# Shaping a nanobody against PrtN

The target is pyocin activator protein PrtN.

Target sequence: MNTLFLLMAQYNGQVIIPLGQVCRDYFTHLTPDMFQRKALAGQIKIPITRMESSQKSAKGIHLQDLAAYLDEQRAAAIKECNQLCA

Starting nanobody, numbered sequentially along the chain: QVQLVESGGGLVQAGGSLRLSCAASGFTFIPDAMAWFRRAPGKEREFVAAIDSRDGSTFYTDSVKGRFTISRDHAKNTVSLQMNSLRPEDTAVYYCAAVVIPRRTRRLTLYWGQGTRVTVSA

The two are predicted to dock like this:
């Protein structure tokens, strides 16, 4: 099952998901403000998508970027597991 | 030109059945997945069911599990949604979608049909 297709189903075909919703779903230990700060600082490697050029414009996460992040976290976890079990 | 055409909608009493079909044309390749979504009056669009084109695996939103079955007919290039044990809350416009990740751009694209109305009366 492809991560991108599962996210498409989870978000009902919406391609850019509001930043707060992504945070509530996948970063439950963070507030949306803390999530945004960490993402902009490069601590969470997820691009932030702005809907307009304004600094106050709505912000979101593109499904493909969220899928890539989740796949990267899975790959790192598998690598760590394999090293511990070797 | 890519086109998705839904058919099979209508008025049905609670407990009844309908079969929706979606004919896809104009694709020069097989979409990565086919899916059904629905929009009830006054509500946002909701995922219903999907079928993966590679392995044929299916998945459903919880509220339709055991009642709805998505299937694909390779010979006719169609996807169908068999809806059994219909309830008034299933009343919605149902949309077929083709899920494509083009090889060149790698950008996820959904192609949408125009929708078919399903009304389930008490």
């Amino acid at each position: 099952m492809n991560t991108l297709f599962l996210l498409m189903a989870q978000y009902n075909g919406q391609v850019i998901i509001p930043l707060g919703q992504v945070c509530r779903d996948y970063f439950t230990h963070l507030t949306p403000d803390m999530f945004q700060r960490k993402a902009l600082a490069g601590q969470i490697k997820i691009p932030i998508t702005r809907m307009e050029s304004s600094q106050k414009s709505a912000k979101g996460i593109h499904l493909q970027d969220l899928a890539a992040y989740l796949d990267e976290q899975r790959a790192a976890a598998i690598k760590e597991c394999n090293q511990l079990c070797a | 030109q890519v086109q998705l055409v839904e058919s099979g909608g209508g008025l049905v009493q609670a407990g009844g059945s309908l079969r929706l079909s979606c004919a896809a044309s104009g694709f020069t390749f097989i979409p990565d997945a086919m899916a059904w979504f629905r929009r009830a009056p006054g509500k946002e669009r909701e995922f219903v069911a999907a079928i993966d084109s590679r392995d044929g695996s299916t998945f459903y939103t919880d509220s339709v599990k055991g009642r709805f079955t998505i299937s694909r007919d390779h010979a006719k290039n169609t996807v169908s949604l068999q809806m059994n044990s219909l309830r008034p809350e299933d009343t919605a416009v149902y949309y077929c979608a083709a899920v494509v990740i083009p090889r060149r751009t790698r950008r996820l694209t959904l192609y949408w049909g125009q929708g078919t109305r399903v009304t389930v009366s008490a």

Every gain, loss and tie described here is a computational estimate, and the structures too are predicted rather than measured.

## The CDR3 loop

Problem: What does the mutation L110I, in the binder's CDR3, do to the starting design?

Solution: It ranks about the same. L110 rests against target M8, and isoleucine also reaches target G13 and V15, but binder V99 loses touch with target F5. These shifts may cancel out. The starting sequence remains the working design.

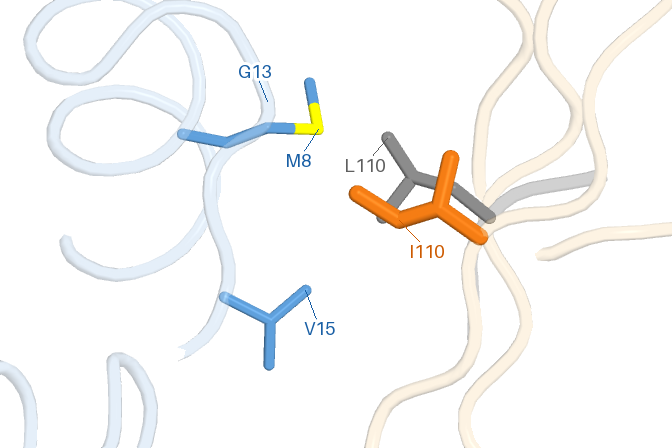
L110I beside target M8, G13 and V15, with the old side chain gray, the new one orange and target residues blue. Each close-up shows one of several predicted models, with close polar atoms joined by dashes; a bond that most other predictions lack is treated as absent in the text.

Problem: What if L110I is paired with R107P in the same loop?

Solution: Again, no real change is expected. Position 107 only grazes target Q64 as either arginine or proline, while I110 meets target M8 and G13. Binder I101 and P102 gain packing, perhaps offset by the loss of binder R106's backbone hydrogen bond to Q64. Neither mutation is kept.

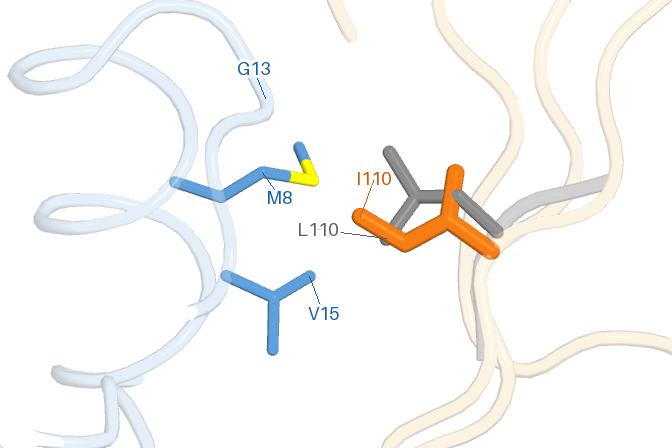
L110I near target M8, G13 and V15.

Problem: How do the CDR3 mutations I101P and L108Y fare together?

Solution: This variant ranks worse. In the working design, I101 and L108 both lie against target L4, and L108 also holds target Q64 through packing and a backbone hydrogen bond. The variant cannot be placed reliably on the target. Proline may constrain the loop, or tyrosine may crowd it, but their effects cannot be separated.

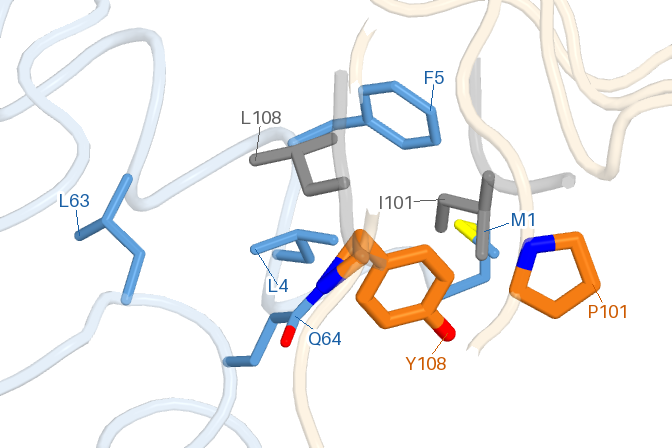
I101P and L108Y with target M1, L4, F5, L63 and Q64.

Problem: What happens with two aromatic residues in CDR3, V99F and L110W?

Solution: The pair is expected to hurt. Binder V99 normally touches target F5 and M8, with L110 also against M8. The larger rings might not fit around that shared methionine, though no dependable binding geometry emerges to confirm it.

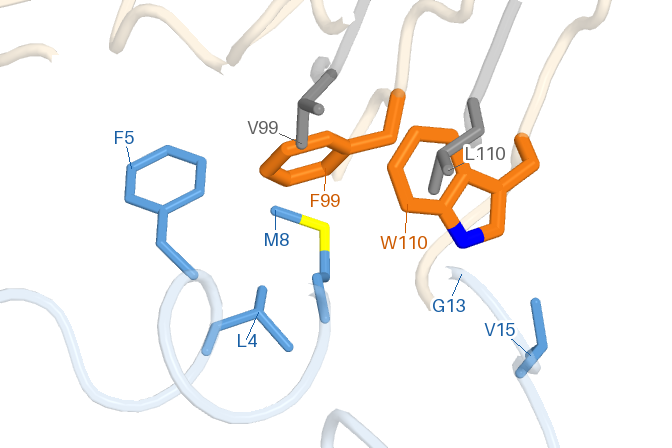
V99F and L110W with target L4, F5, M8, G13 and V15.

## Around the target's N-terminal helix

Problem: Does A33F, in CDR1, change the picture?

Solution: The ranking holds about level, so alanine stays. Both side chains contact F5 on the target helix. With phenylalanine, binder A50 gains contact with F5, while V99 loses it and L110 loses target M8. The ring seems to redistribute packing more than add to it.

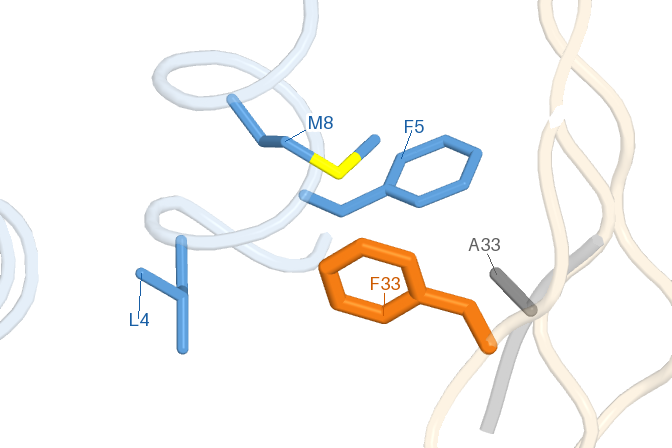
A33F beside target L4, F5 and M8.

Problem: What comes of combining V99F with R106Y, also in CDR3?

Solution: It ranks worse. The original V99 packs against target F5 and M8, and R106 makes a backbone hydrogen bond to target Q64. The variant's placement is too uncertain to say what replaces these contacts. V99F has now appeared in two unfavorable pairs, but neither isolates it.

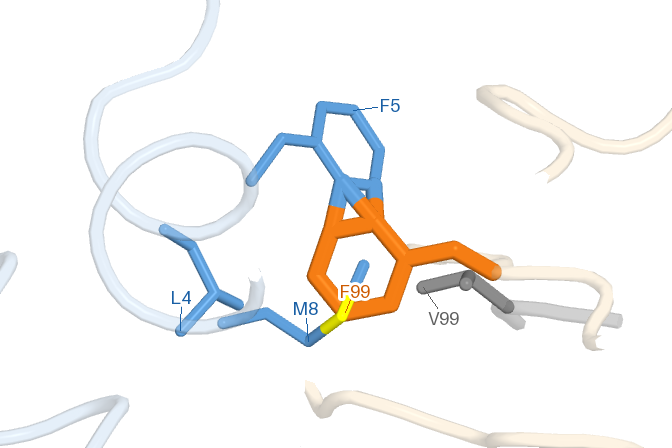
V99F beside target L4, F5 and M8.

Problem: How does V99W do on its own?

Solution: It is expected to be neutral and is not adopted. Tryptophan touches target F5 and M8 just as valine does, while binder I101 slips off target L4. Size at position 99 is therefore unlikely to be the whole explanation for the V99F pairs.

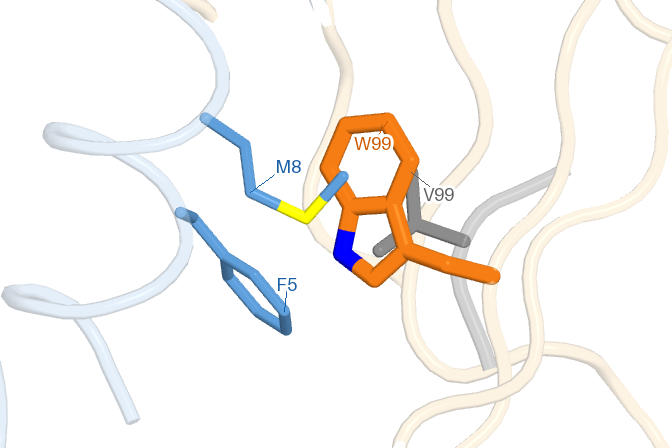
V99W with target F5 and M8.

Problem: What about R54I, which removes a positive charge from CDR2?

Solution: The variant ranks about even, and the working design stands. Neither arginine nor isoleucine makes lasting contact with the target here, which probably explains why such different chemistry matters so little.

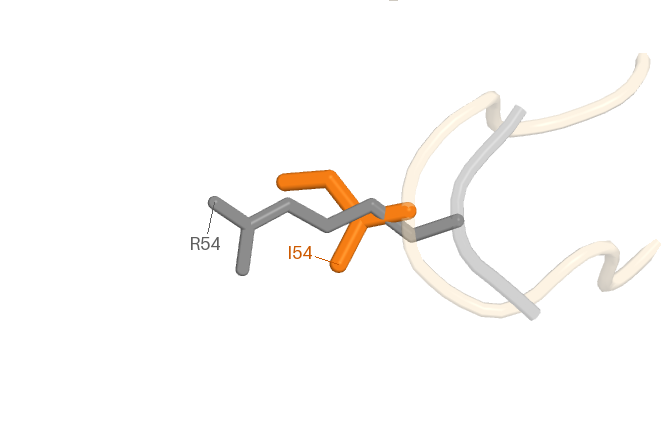
R54I, with no target residue near enough to draw.

Problem: Does the extra carbon of V99I make a difference?

Solution: No appreciable one is predicted. Isoleucine keeps valine's branched, nonpolar character and the same target partners, F5 and M8, without reaching anything new. Valine is retained.

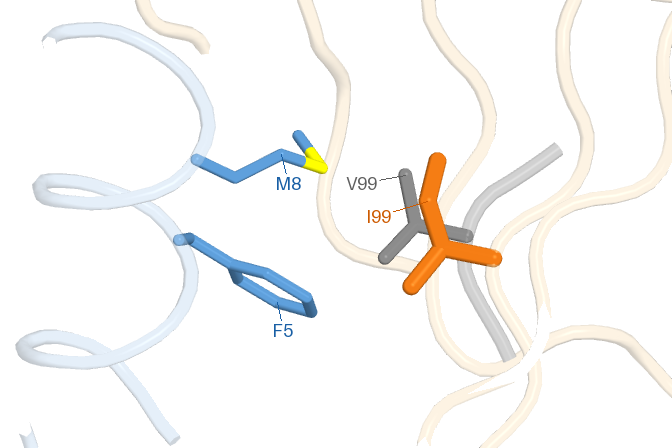
V99I with target F5 and M8.

Problem: What does A50L do in CDR2?

Solution: It is expected to help. Alanine has no consistent contact with the target, whereas leucine reaches target F5. A longer nonpolar side chain plausibly fills space beside the aromatic ring and shields it from water. A50L joins the working design.

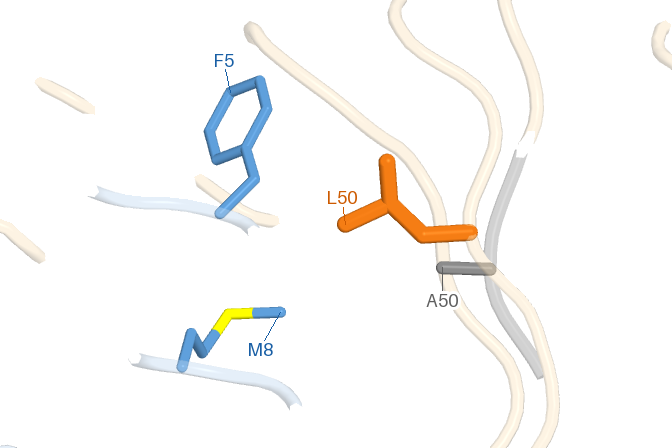
A50L with target F5 and M8.

## The helix and its neighboring surface

Problem: With L50 in place, how do L108S and L110G in CDR3 fare?

Solution: Together they rank worse. L108 packs against target L4, V15 and Q64 and makes a backbone hydrogen bond to Q64, while L110 covers target M8. Neither serine nor glycine holds a steady contact. Binder D32, I101 and P102 pick up packing, apparently too little to replace the leucines.

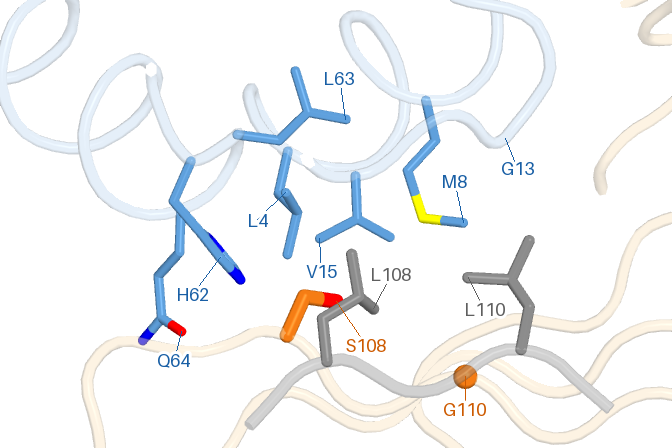
L108S and L110G with target L4, M8, G13, V15, H62, L63 and Q64.

Problem: What if two CDR1 alanines become tryptophans, through A33W and A35W?

Solution: The variant ranks far worse. A33 touches target F5, and A35 only brushes target M8. W33 spreads over target N2, L4, F5 and M8, and W35 meets M8 and A9. Other packing appears too, though binder V99 loses F5. The added contacts do not explain the drop, which may reflect crowding by the bulky rings.

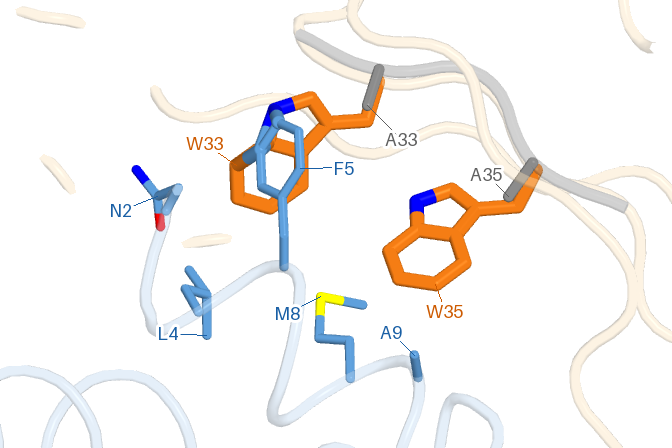
A33W and A35W with target N2, L4, F5, M8 and A9.

Problem: How does D52Y, in CDR2, compare with the working design?

Solution: It is expected to hurt. Aspartate and tyrosine both sit against target F5, and binder R45 gains a backbone hydrogen bond to target N12. Aromatic rings often pair well, so the contacts offer no clear reason for this result.

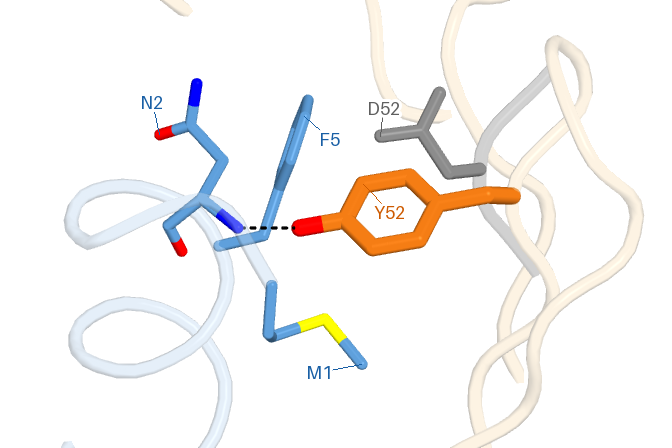
D52Y beside target M1, N2 and F5.

Problem: What is the effect of F59V in CDR2 together with L108H in CDR3?

Solution: The result is roughly a tie, and neither is carried forward. Position 59 keeps target L6 and trades A9 for M1. H108 retains target L4 and the backbone hydrogen bond to Q64, but gives up packing on V15 and Q64. Binder R107 may compensate, gaining a backbone hydrogen bond to Q64 and a salt bridge with target D65.

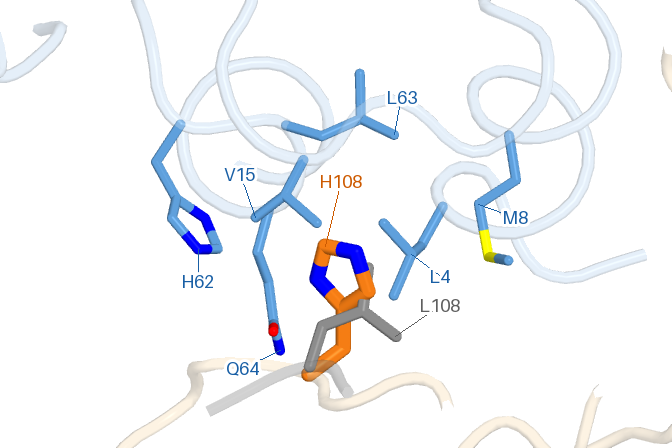
L108H with target L4, M8, V15, H62, L63 and Q64.

Problem: What does L110W do as a single mutation?

Solution: It is expected to hurt a great deal. Tryptophan lies against target M8 as leucine does, so the contacts alone cannot account for it. Since isoleucine was tolerated earlier, this spot may suit a medium aliphatic side chain better than a broad, rigid ring.

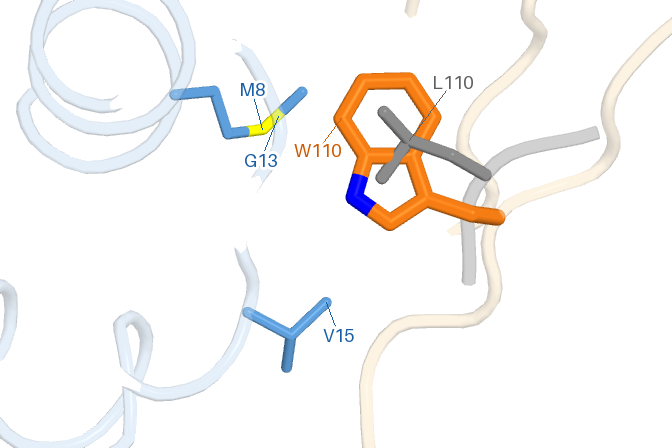
L110W near target M8, G13 and V15.

## The side chains facing target F5 and M8

Problem: How do A33M in CDR1 and V99L in CDR3 work together?

Solution: They rank better. M33 keeps alanine's contact with target F5 and extends to M8, while L99 touches both, as valine did. Binder D32, L108 and W112 gain packing on target F5, H62 and G13, respectively. Flexible nonpolar chains may fit the helix more snugly, though neither mutation can take sole credit. Both enter the working design.

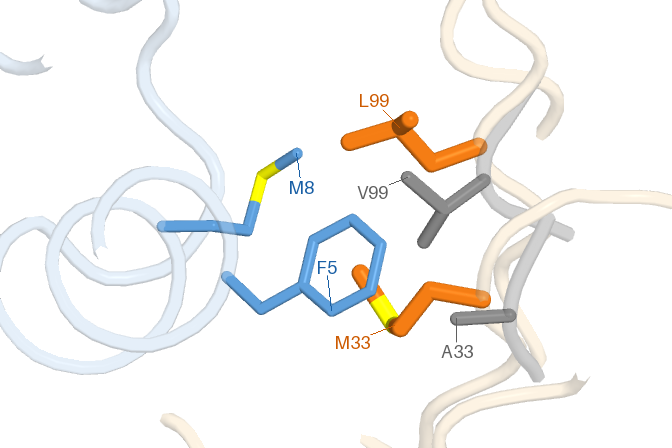
A33M and V99L with target F5 and M8.

Problem: What follows from L99G in this background?

Solution: The variant ranks worse. Glycine has no side chain to replace leucine's packing against target F5 and M8. Binder I101 gains target L4 and F5, but D32 loses F5 and R106 loses its hydrogen bond to target Q64. A gap and a looser loop are plausible causes.

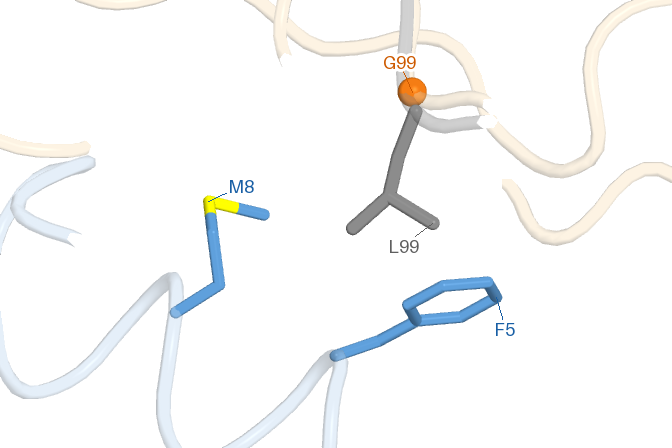
L99G with target F5 and M8.

Problem: What about L50D combined with L99I?

Solution: This pair ranks far worse. Both leucines contact target F5, and L99 also meets M8, but the variant yields no trustworthy arrangement to compare. Burying a charge beside F5 is the likelier problem, since isoleucine at 99 was tolerated earlier, although L50D is not tested alone.

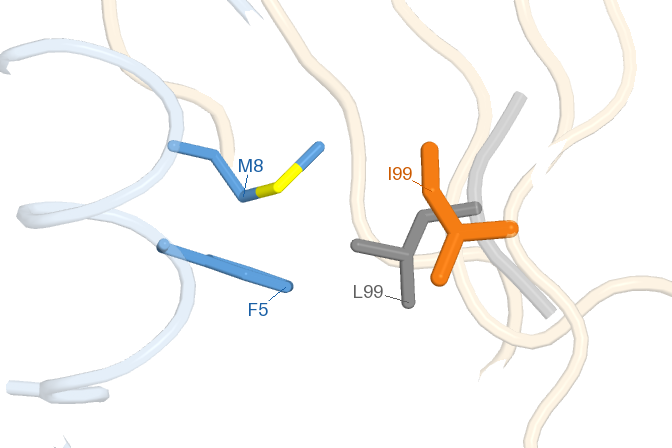
L99I with target F5 and M8.

Problem: How does the working design respond to M33Y and L50I?

Solution: The combination is expected to hurt badly. Y33 keeps target F5 and forms a hydrogen bond to target N2, but lets go of M8. I50 touches F5 as leucine does, yet binder D32 and L99 lose it, and L108 loses target V15. Either new shape could be disturbing the shared packing.

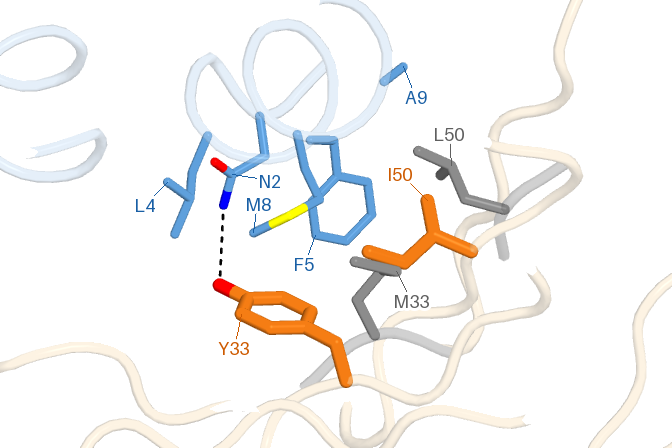
M33Y and L50I with target N2, L4, F5, M8 and A9.

## The whole interface

The best design carries A33M, A50L and V99L. It ranks far better than the start, and its interface is predicted with moderate confidence.

Final sequence: QVQLVESGGGLVQAGGSLRLSCAASGFTFIPDMMAWFRRAPGKEREFVALIDSRDGSTFYTDSVKGRFTISRDHAKNTVSLQMNSLRPEDTAVYYCAALVIPRRTRRLTLYWGQGTRVTVSA

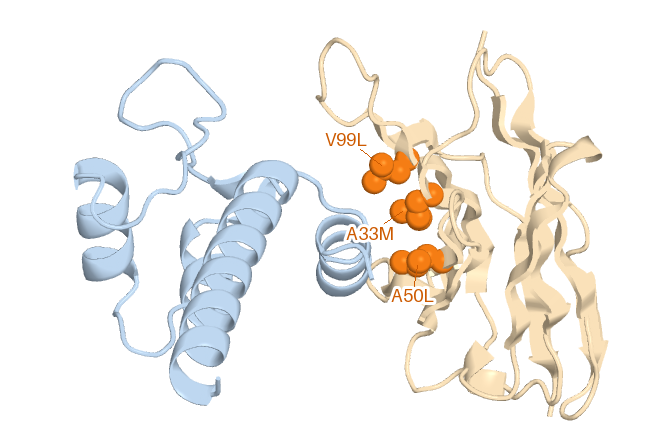
The final complex, with the target pale blue, the binder pale orange and the side chains that differ from the start as orange spheres.

The predictions favor a binder that surrounds target F5 and M8 with medium-sized nonpolar side chains: methionine at 33 and leucine at 50, 99 and 110. Beside them, binder L108 covers target L4, V15, H62 and Q64, and both R106 and L108 make backbone hydrogen bonds to Q64. Binder F59 rests on target L6 and A9. The unchanged framework completes the site, with F37, F47 and W112 supplying packing, and R45 and F47 hydrogen bonding to target N12.

The predictions argue against glycine at binder position 99, tryptophan at 110 and tyrosine at 52. Paired mutations also caution, less specifically, against a charge at 50, tryptophans at 33 and 35, tyrosine at 33 with isoleucine at 50, and shrinking 108 and 110 together. Extra contacts alone are a poor guide here, and predicted binding appears to benefit most from a close, uncrowded nonpolar fit around the helix.